Student: The target is a TIGR02453 family protein from Cytophagales: MNLALILDFLRALAANNNKAWMDQHRADYHQARAEYTAFIAQLLRDASADLEPGLRGLSPSEVMFRINKNDRFQQSDEPYKRHMGAGIKPGGRHSPQAGYFIALQPDGETYVGAGRWMPEPQQLAGIRQEIHYNGAAFHAIRQHPELVHHFPHGLDQSQALKTAPKGYDKTDPDIEWLRLKSFFVWRSFSDADVRRPDFPARVLEAWQAAKPFVQFLNEAMTGE

The starting minibinder is: MRRKLDYDDYDTSGRSNIRRFEEFLKRNGLIPSSDEEFDRLFEEFLDYGYEGLSWDEIIKKIRR

The two are predicted to dock like this:
Amino acid sequence: MNLALILDFLRALAANNNKAWMDQHRADYHQARAEYTAFIAQLLRDASADLEPGLRGLSPSEVMFRINKNDRFQQSDEPYKRHMGAGIKPGGRHSPQAGYFIALQPDGETYVGAGRWMPEPQQLAGIRQEIHYNGAAFHAIRQHPELVHHFPHGLDQSQALKTAPKGYDKTDPDIEWLRLKSFFVWRSFSDADVRRPDFPARVLEAWQAAKPFVQFLNEAMTGE
Amino acid sequence: MRRKLDYDDYDTSGRSNIRRFEEFLKRNGLIPSSDEEFDRLFEEFLDYGYEGLSWDEIIKKIRR
């Protein structure tokens, strides 16, 4: 697999993000997509063996995201994404559970992470109850040295409610976590990192560090 | 991580929230005047839902 070819294509697409250019470079897109498919196939083989057995039998097409933007909620003059992404979890990219994610994007914008993005309100309520009533387990997981090593910025806090959610006191010692709307960790990789022969293994190591966090979220969302 | 509203990348949860919001709009006869208004109302709908409000409570907040 040639990850540099993927980054080069995405850089060219970002500079020429319109349908006419894509139509003229469709063969280049298909080549970059084929390399990405091979990369995701490798990640799925490695992760099903060493991270999450429930991934066994998933194809790359079940976890990869499309290149076209959904323009319903965006006023963008760019019809295409600037990245190639995947949501890797049992049941595929659309499974309503916490899982693992990656997006290849040039110029140091490649990111890798794990968690649950924009859960449905009932799932979010379950996560909050687990944080509130089992806070010791939540903080032990959040502060675990392996997680902190791979994701030094911790849980993303850029998307939080401004006020305490209904049923929780604004003076709750865990209020900053109870106000979160999504629960995930992420980190970036440079273009040089992406070009390393061991990049797939480095992605897997980061995901393995996040596995206890993914498990905590999945148990919380099922009401356990 | 970049804060873009690319709901395909947010998987089923993001699509489910969009479908729920569209049903909420239809149920209440709301037609956003622009894509900017749509996005603003969607963010409010999500935030109020995440605060724990029912659809009936949310519509009162949005219409006030």
């Amino acid at each position: 697999m040639n990850l540099a070819l993927i980054l080069d294509f995405l850089r060219a697409l970002a500079a020429n993000n319109n349908k006419a250019w894509m139509d003229q470079h469709r063969a280049d897109y298909h080549q970059a997509r084929a390399e990405y498919t091979a990369f995701i196939a490798q990640l799925l083989r490695d992760a099903s063996a060493d991270l999450e057995p429930g991934l066994r039998g998933l194809s790359p097409s079940e976890v990869m995201f499309r290149i076209n933007k959904n323009d319903r909620f965006q006023q963008s003059d760019e019809p295409y994404k600037r990245h190639m992404g995947a949501g890797i979890k049992p049941g595929g990219r659309h499974s309503p559970q916490a899982g693992y994610f990656i997006a290849l994007q040039p110029d140091g914008e490649t990111y890798v992470g794990a968690g649950r993005w924009m859960p449905e309100p009932q799932q979010l309520a379950g996560i909050r109850q687990e944080i509130h009533y089992n806070g010791a387990a939540f903080h032990a997981i959040r502060q675990h040295p392996e997680l902190v090593h791979h994701f030094p910025h911790g849980l993303d806090q850029s998307q939080a409610l401004k006020t305490a959610p209904k049923g929780y006191d604004k003076t709750d010692p865990d209020i900053e976590w109870l106000r979160l709307k999504s629960f995930f960790v992420w980190r970036s990789f440079s273009d040089a990192d992406v070009r390393r022969p061991d990049f797939p293994a480095r992605v897997l190591e980061a995901w393995q560090a996040a596995k206890p966090f993914v498990q905590f979220l999945n148990e919380a969302m099922t009401g356990e | 991580m970049r804060r873009k509203l690319d709901y395909d990348d947010y998987d089923t949860s993001g699509r489910s929230n969009i479908r729920r919001f569209e049903e909420f709009l239809k149920r209440n006869g709301l037609i956003p005047s622009s894509d900017e208004e749509f996005d603003r109302l969607f963010e409010e709908f999500l935030d109020y839902g995440y605060e724990g409000l029912s659809w009936d409570e949310i519509i009162k907040k949005i219409r006030r």

All structures and binding effects here come from computation, not measurement.

What does M1Y+S16K do? The binder's M1 grazes target W186, and its S16 hydrogen-bonds to target E120.

Tutor: The pair is predicted to be harmful, and the variant has no reliable placement on the target. Lysine could suit E120 by charge, but may be too long to replace serine's close hydrogen bond. Either edit could be responsible.

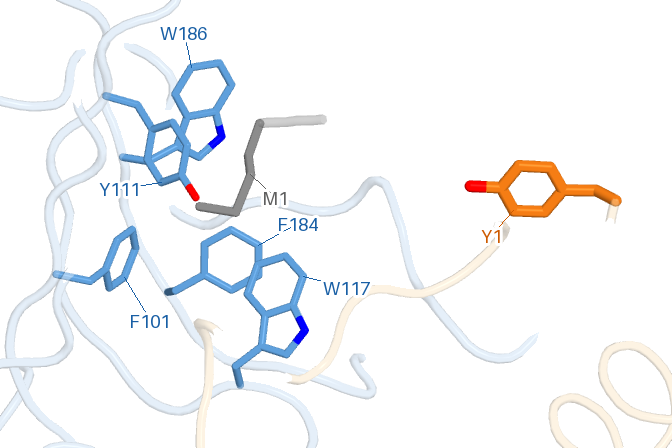
M1Y near target Y111, F184 and W186, overlaid on the earlier pose, with the old side chain gray, the new one orange and target residues blue. In every panel, a dashed line is a polar contact in that particular model; the text goes by what most predictions agree on, which may be fewer bonds.

Student: In R3E+I18V, R3 has no lasting target contact, while I18 rests against target F73. What happens?

Tutor: This is predicted to be harmful too, with no dependable pose. Valine may fall short of the aromatic ring, though the charge reversal at position 3 could also matter.

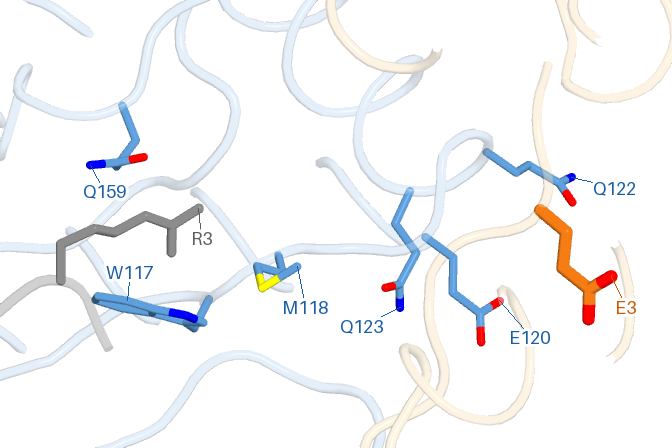
R3E overlaid on the earlier pose, with target W117, M118 and E120.

Student: And R2T+Y50E? R2 makes no steady contact. Y50 lies against target P121, L124, L161 and K181, and hydrogen-bonds to the P119 backbone and, through its own backbone, to R128.

Tutor: Harmful, by the prediction, and the binding arrangement becomes uncertain. A charged glutamate probably cannot cover that largely nonpolar patch as a ring does, although R2T comes with it.

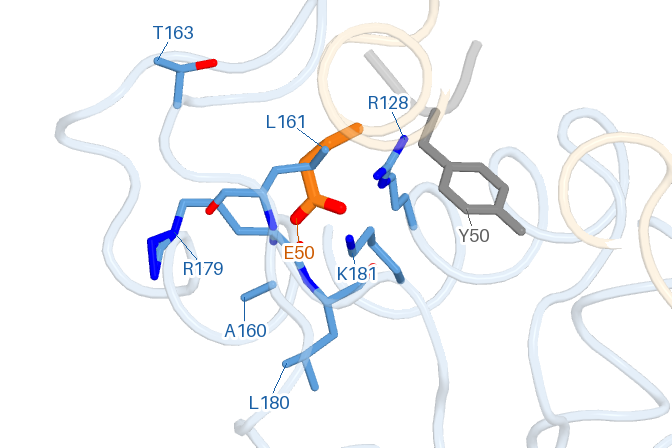
Y50E overlaid on the earlier pose, with target R128, L161 and K181.

Student: What about Y7D+T12S? Y7 touches target F73 and M118, and T12 sits against target H94.

Tutor: The combination is predicted to be harmful, leaving no trustworthy contacts to inspect. Both edits remove nonpolar surface, a ring and a methyl group, which this pose may depend on.

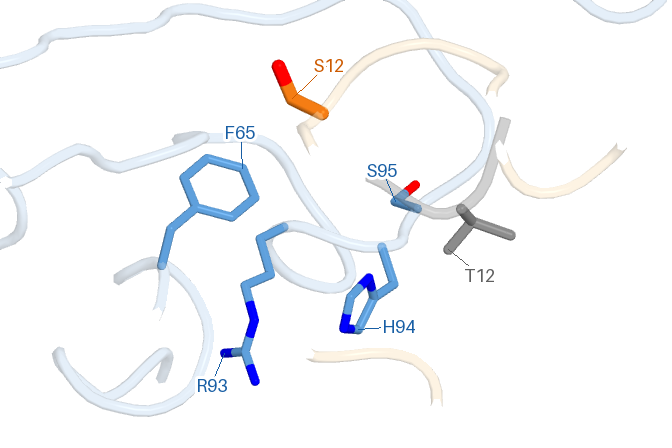
T12S overlaid on the earlier pose, with target F65, R93 and H94.

Student: T12S+Y50D alters that same H94 contact, along with the tyrosine beside target P121 and L124. How does it fare?

Tutor: It is predicted to be harmful, and the binder cannot be placed with confidence. Aspartate, like glutamate, would put a charge where the ring lies, but neither variant isolates position 50.

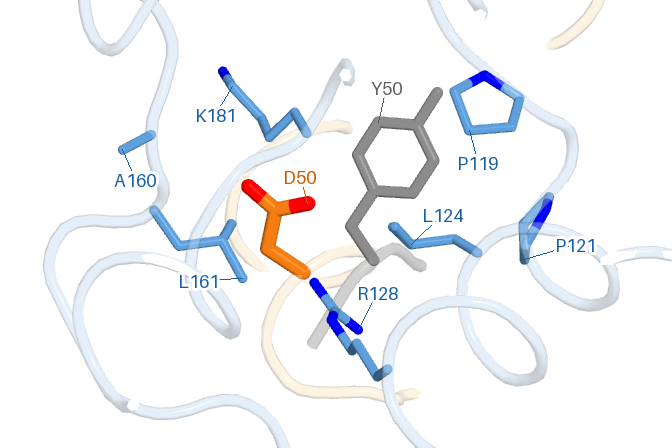
Y50D overlaid on the earlier pose, with target P119, P121 and L124.

Student: How about K4Q+S16K? K4 only brushes target Q74, and S16 has its hydrogen bond to target E120.

Tutor: The predicted effect is harmful, with no clear pose. Two setbacks now share S16K, which suggests a small hydroxyl suits that spot better than a long cation, without proving it.

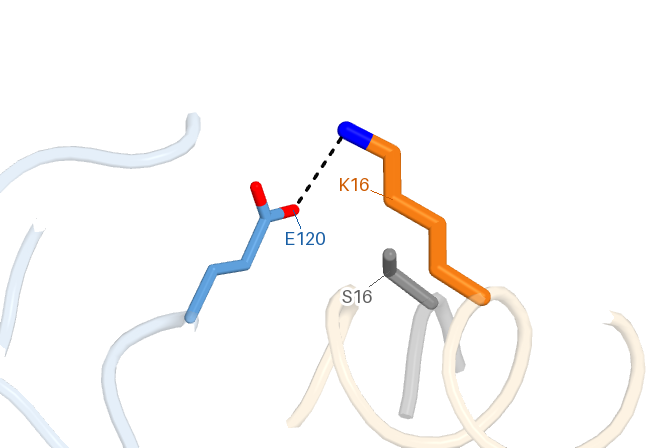
S16K beside target E120.

Student: T12S+G52Y changes the threonine by target H94 and a loop glycine that skims target K166. What follows?

Tutor: These edits are predicted to be harmful, and no firm placement emerges. Glycine permits backbone angles that tyrosine disfavors, so the loop may be strained, or the lost threonine methyl may matter.

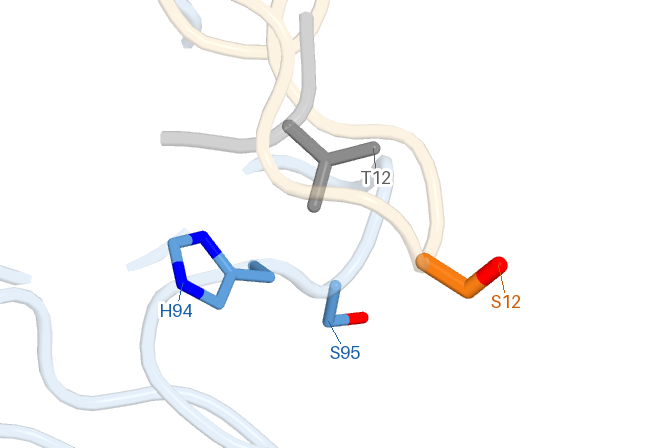
T12S overlaid on the earlier pose, with target H94 and S95.

Student: What of E22W+D47Y? E22 forms a salt bridge with target R72, and D47 forms one with target K181.

Tutor: Together they are predicted to be harmful. The pose is unresolved, but neutral aromatics cannot keep either salt bridge, so lost charge pairing is a plausible cause.

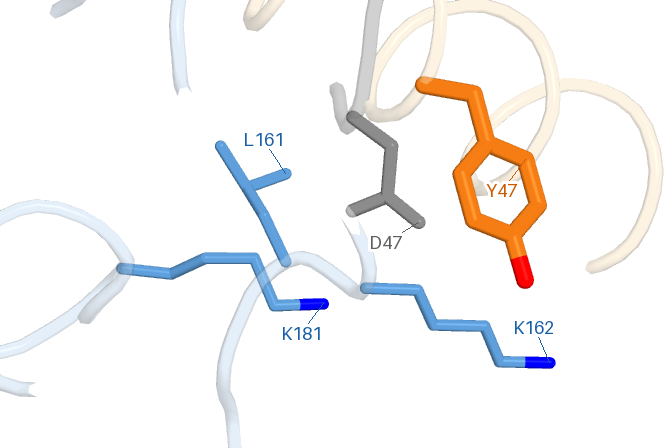
D47Y overlaid on the earlier pose, with target L161, K162 and K181.

Student: And R20V+E51W? R20 leans on target P121. E51 touches target L161 and shares a backbone-to-backbone hydrogen bond with K166.

Tutor: This variant is predicted to be harmless, about level with the start, which remains the working design. The binder sits differently, and neither new residue holds a steady target contact. The contacts don't explain why it fares as well.

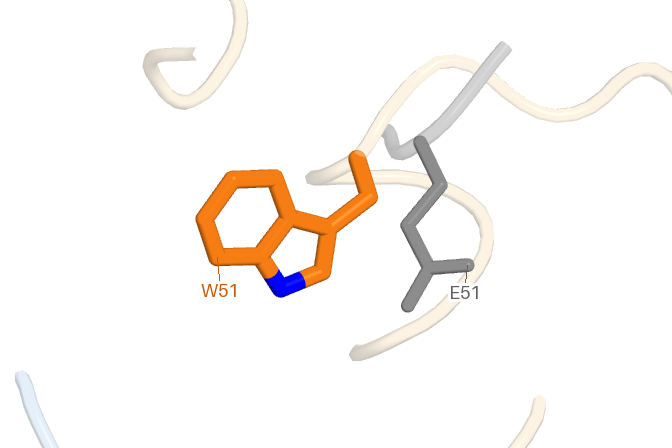
E51W with the old binder overlaid on the new pose and no target residue near enough to draw.

Student: In L5M+D9E, L5 has no stable target partner. D9 touches target F65, salt-bridges to K81 and hydrogen-bonds to H83. What is the effect?

Tutor: It is predicted to be neutral, so neither edit is kept. E9 preserves those interactions, probably because it offers the same carboxylate. M5 reaches target W117, with no evident net benefit.

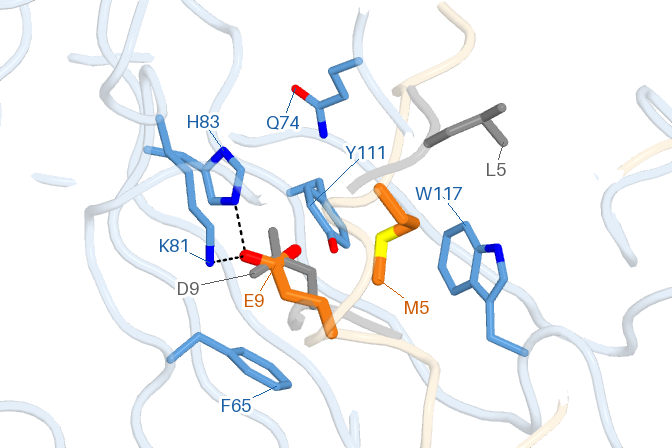
L5M+D9E with target F65, K81, H83 and W117.

Student: What does T12I+D47S do, given T12's contact with target H94 and D47's salt bridge to target K181?

Tutor: It is predicted to be harmful, with the placement in doubt. Serine gives up the charge pair, and isoleucine swaps a hydroxyl for bulk that may crowd the target loop. Their shares cannot be separated.

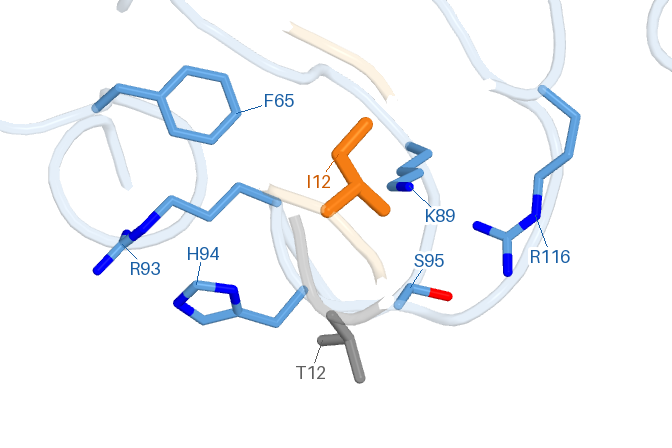
T12I overlaid on the earlier pose, with target F65, H94 and R116.

Student: And T12S+I18K, where the old residues meet target H94 and F73, respectively?

Tutor: Again the prediction is harmful, without a credible pose. Lysine may be a poor partner for F73 here. Every variant containing T12S has fared worse, but always with a second edit, so its own cost is unknown.

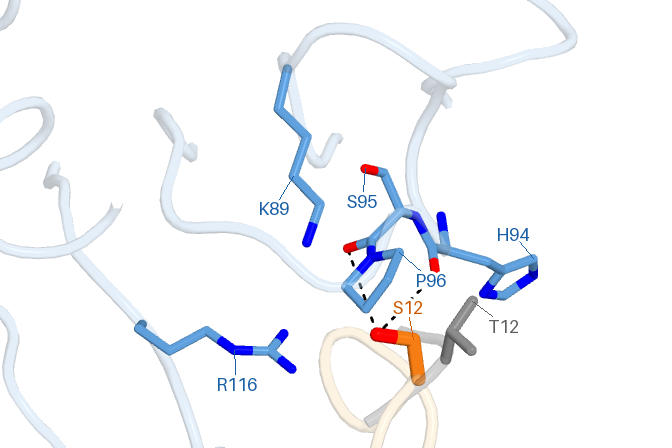
T12S with target H94, S95 and P96.

Student: Neither old residue in L5Y+D11N touches the target consistently. How does that turn out?

Tutor: It is predicted to be harmless but no better, so the working design stands. Y5 finds no steady partner, and N11 just grazes target F65, K89, R93 and H94. Elsewhere, binder S13 gains a hydrogen bond to the target's W117 backbone, while binder Y7 leaves target F73 and M118. Such gains and losses may cancel.

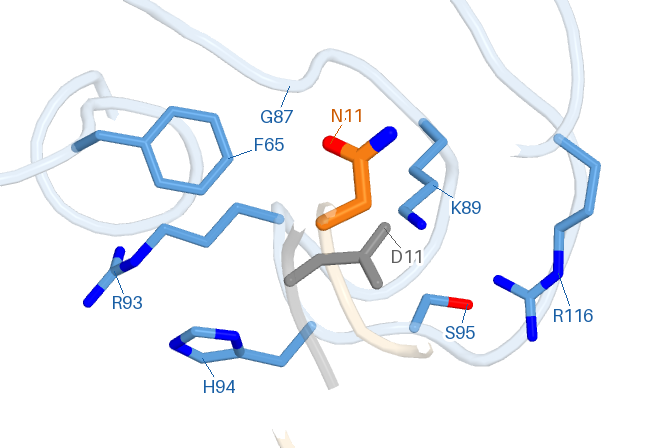
D11N with target F65, K89, R93 and H94.

Student: What about N17S+I18Y? N17 lightly contacts the target loop from M118 to P121, and I18 lies against target F73.

Tutor: The pair is predicted to be harmful, and its pose is unreliable. Smaller, charged and now larger replacements for I18 all accompany setbacks. Isoleucine may fit particularly well in the starting pose, though none of those edits comes alone.

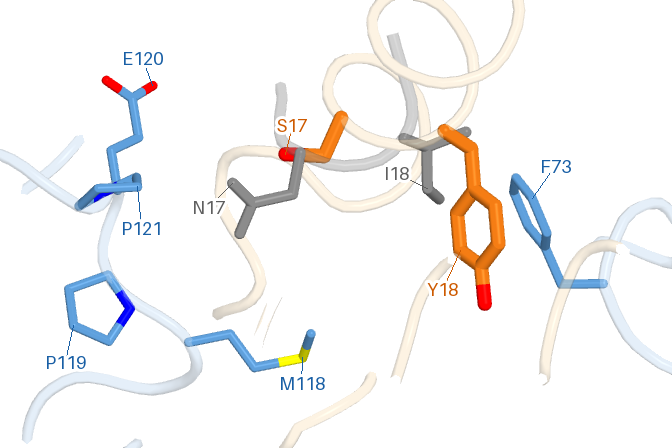
N17S+I18Y overlaid on the earlier pose, with target F73, M118 and E120.

Student: In D6E+R20Y, D6 rests against target K81 and R20 against target P121. What is the result?

Tutor: This is predicted to be very helpful, and it becomes the working design. Y20 lies along target E120, P121 and Q122, while the backbone of E6 hydrogen-bonds to target Q74. The pose shifts: binder K4 reaches target H83, Q105 and the E109 backbone, binder Y7 leaves target F73 and M118, and binder D8 loses its salt bridge to target R66. A flat ring plausibly suits the surface around the proline, but the gain belongs to both edits and the rearrangement together.

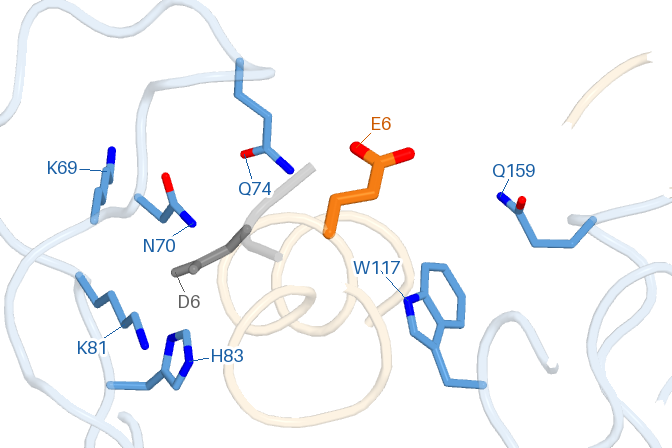
D6E with target K69, Q74 and K81.

Student: From that working design, what does E6D+Y7D do? E6 has its backbone bond to target Q74, and Y7 now touches target K69 and Q74.

Tutor: It is predicted to be very harmful and is not kept. D6 has no steady contact, and D7 scarcely reaches target N70. The binder shifts, and its M1 loses target Y111, F184 and W186. Losing that aromatic cluster may account for part of the drop.

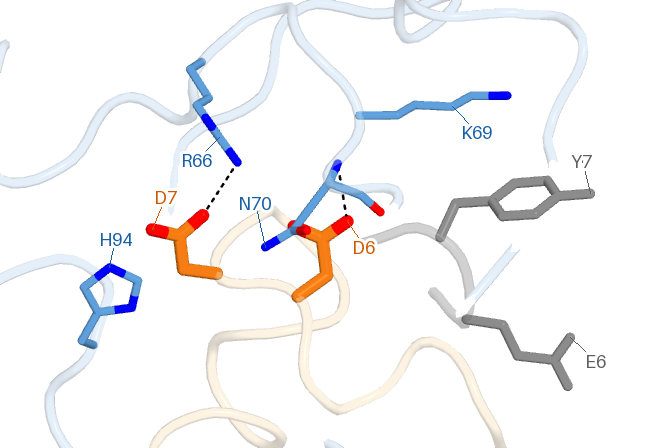
E6D+Y7D with target R66, K69 and N70, the old binder overlaid on the new pose.

Student: And Y7D+L46M? Y7 sits against target K69 and Q74, and L46 against target P121.

Tutor: Strongly harmful, the prediction says, so the working design is unchanged. M46 still meets P121, but D7 only brushes target K81 and H83. Although binder D9 gains a salt bridge to target K81, binder M1 loses target Y111, and binder K4 and D8 lose interactions with target H83. The first helix seems less well seated.

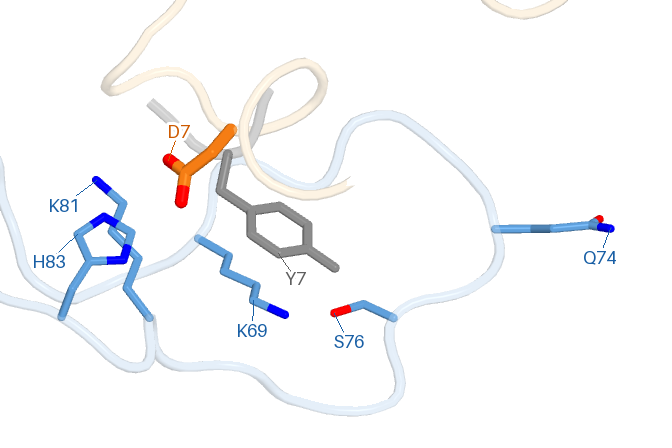
Y7D with target K69, Q74, K81 and H83.

Student: What about Y7D+D9Y? Y7 has those same contacts with target K69 and Q74, and D9 hydrogen-bonds to target W117.

Tutor: This pair is predicted to be very helpful and becomes the working design. D7 nestles against target K69 and K81 and hydrogen-bonds to Q74, while Y9 covers target M118. Binder Y10 gains target F73, and binder S13 hydrogen-bonds to target R116, though some contacts go, including binder D11's packing against target R93. Exchanging the ring and the acid may put each in suitable surroundings: aspartate near lysines, tyrosine beside methionine. Since Y7D otherwise appears in worse variants, its value seems to depend on its partner.

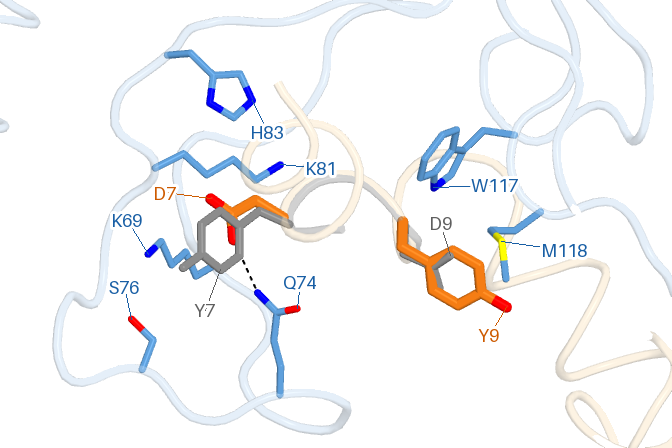
Y7D+D9Y with target K69, Q74, K81 and M118.

Student: Which design is best overall?

Tutor: The one carrying D6E+Y7D+D9Y+R20Y, predicted to be far better than the start, with a confidently modelled interface. Its sequence is: MRRKLEDDYYDTSGRSNIRYFEEFLKRNGLIPSSDEEFDRLFEEFLDYGYEGLSWDEIIKKIRR

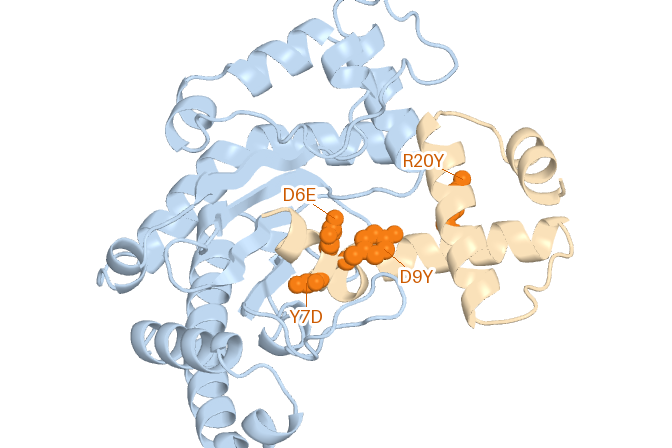
The whole final complex, with the target pale blue, the binder pale orange and side chains that differ from the start as orange spheres.

Student: What does this target want from a binder?

Tutor: The predictions favor a first helix that combines acids with nonpolar side chains. Binder D7, D8 and D11 face a basic region formed by target R66, K69, K81 and R93. The binder's aromatic Y9, Y10 and Y20 cover target M118, F73 and P121, respectively. Its nonpolar M1 and L5 meet target Y111, W117, F184 and W186, and its positive K4 pairs with target E109. Small polar residues at binder positions 13, 16 and 17 supply hydrogen bonds along the target's stretch from R116 to E120.

Beyond that helix, they favor tyrosine at 50, which both contacts target P121 and L124 and hydrogen-bonds to the nearby backbone. Acids at binder positions 39 and 57 pair with target R72 and K166.

With the caution that every edit comes paired, the predictions argue against an acid at 50, lysine at 16, and replacing T12, I18 or D47. They favor aspartate at 7 only alongside tyrosine at 9, so neighboring positions are best judged together.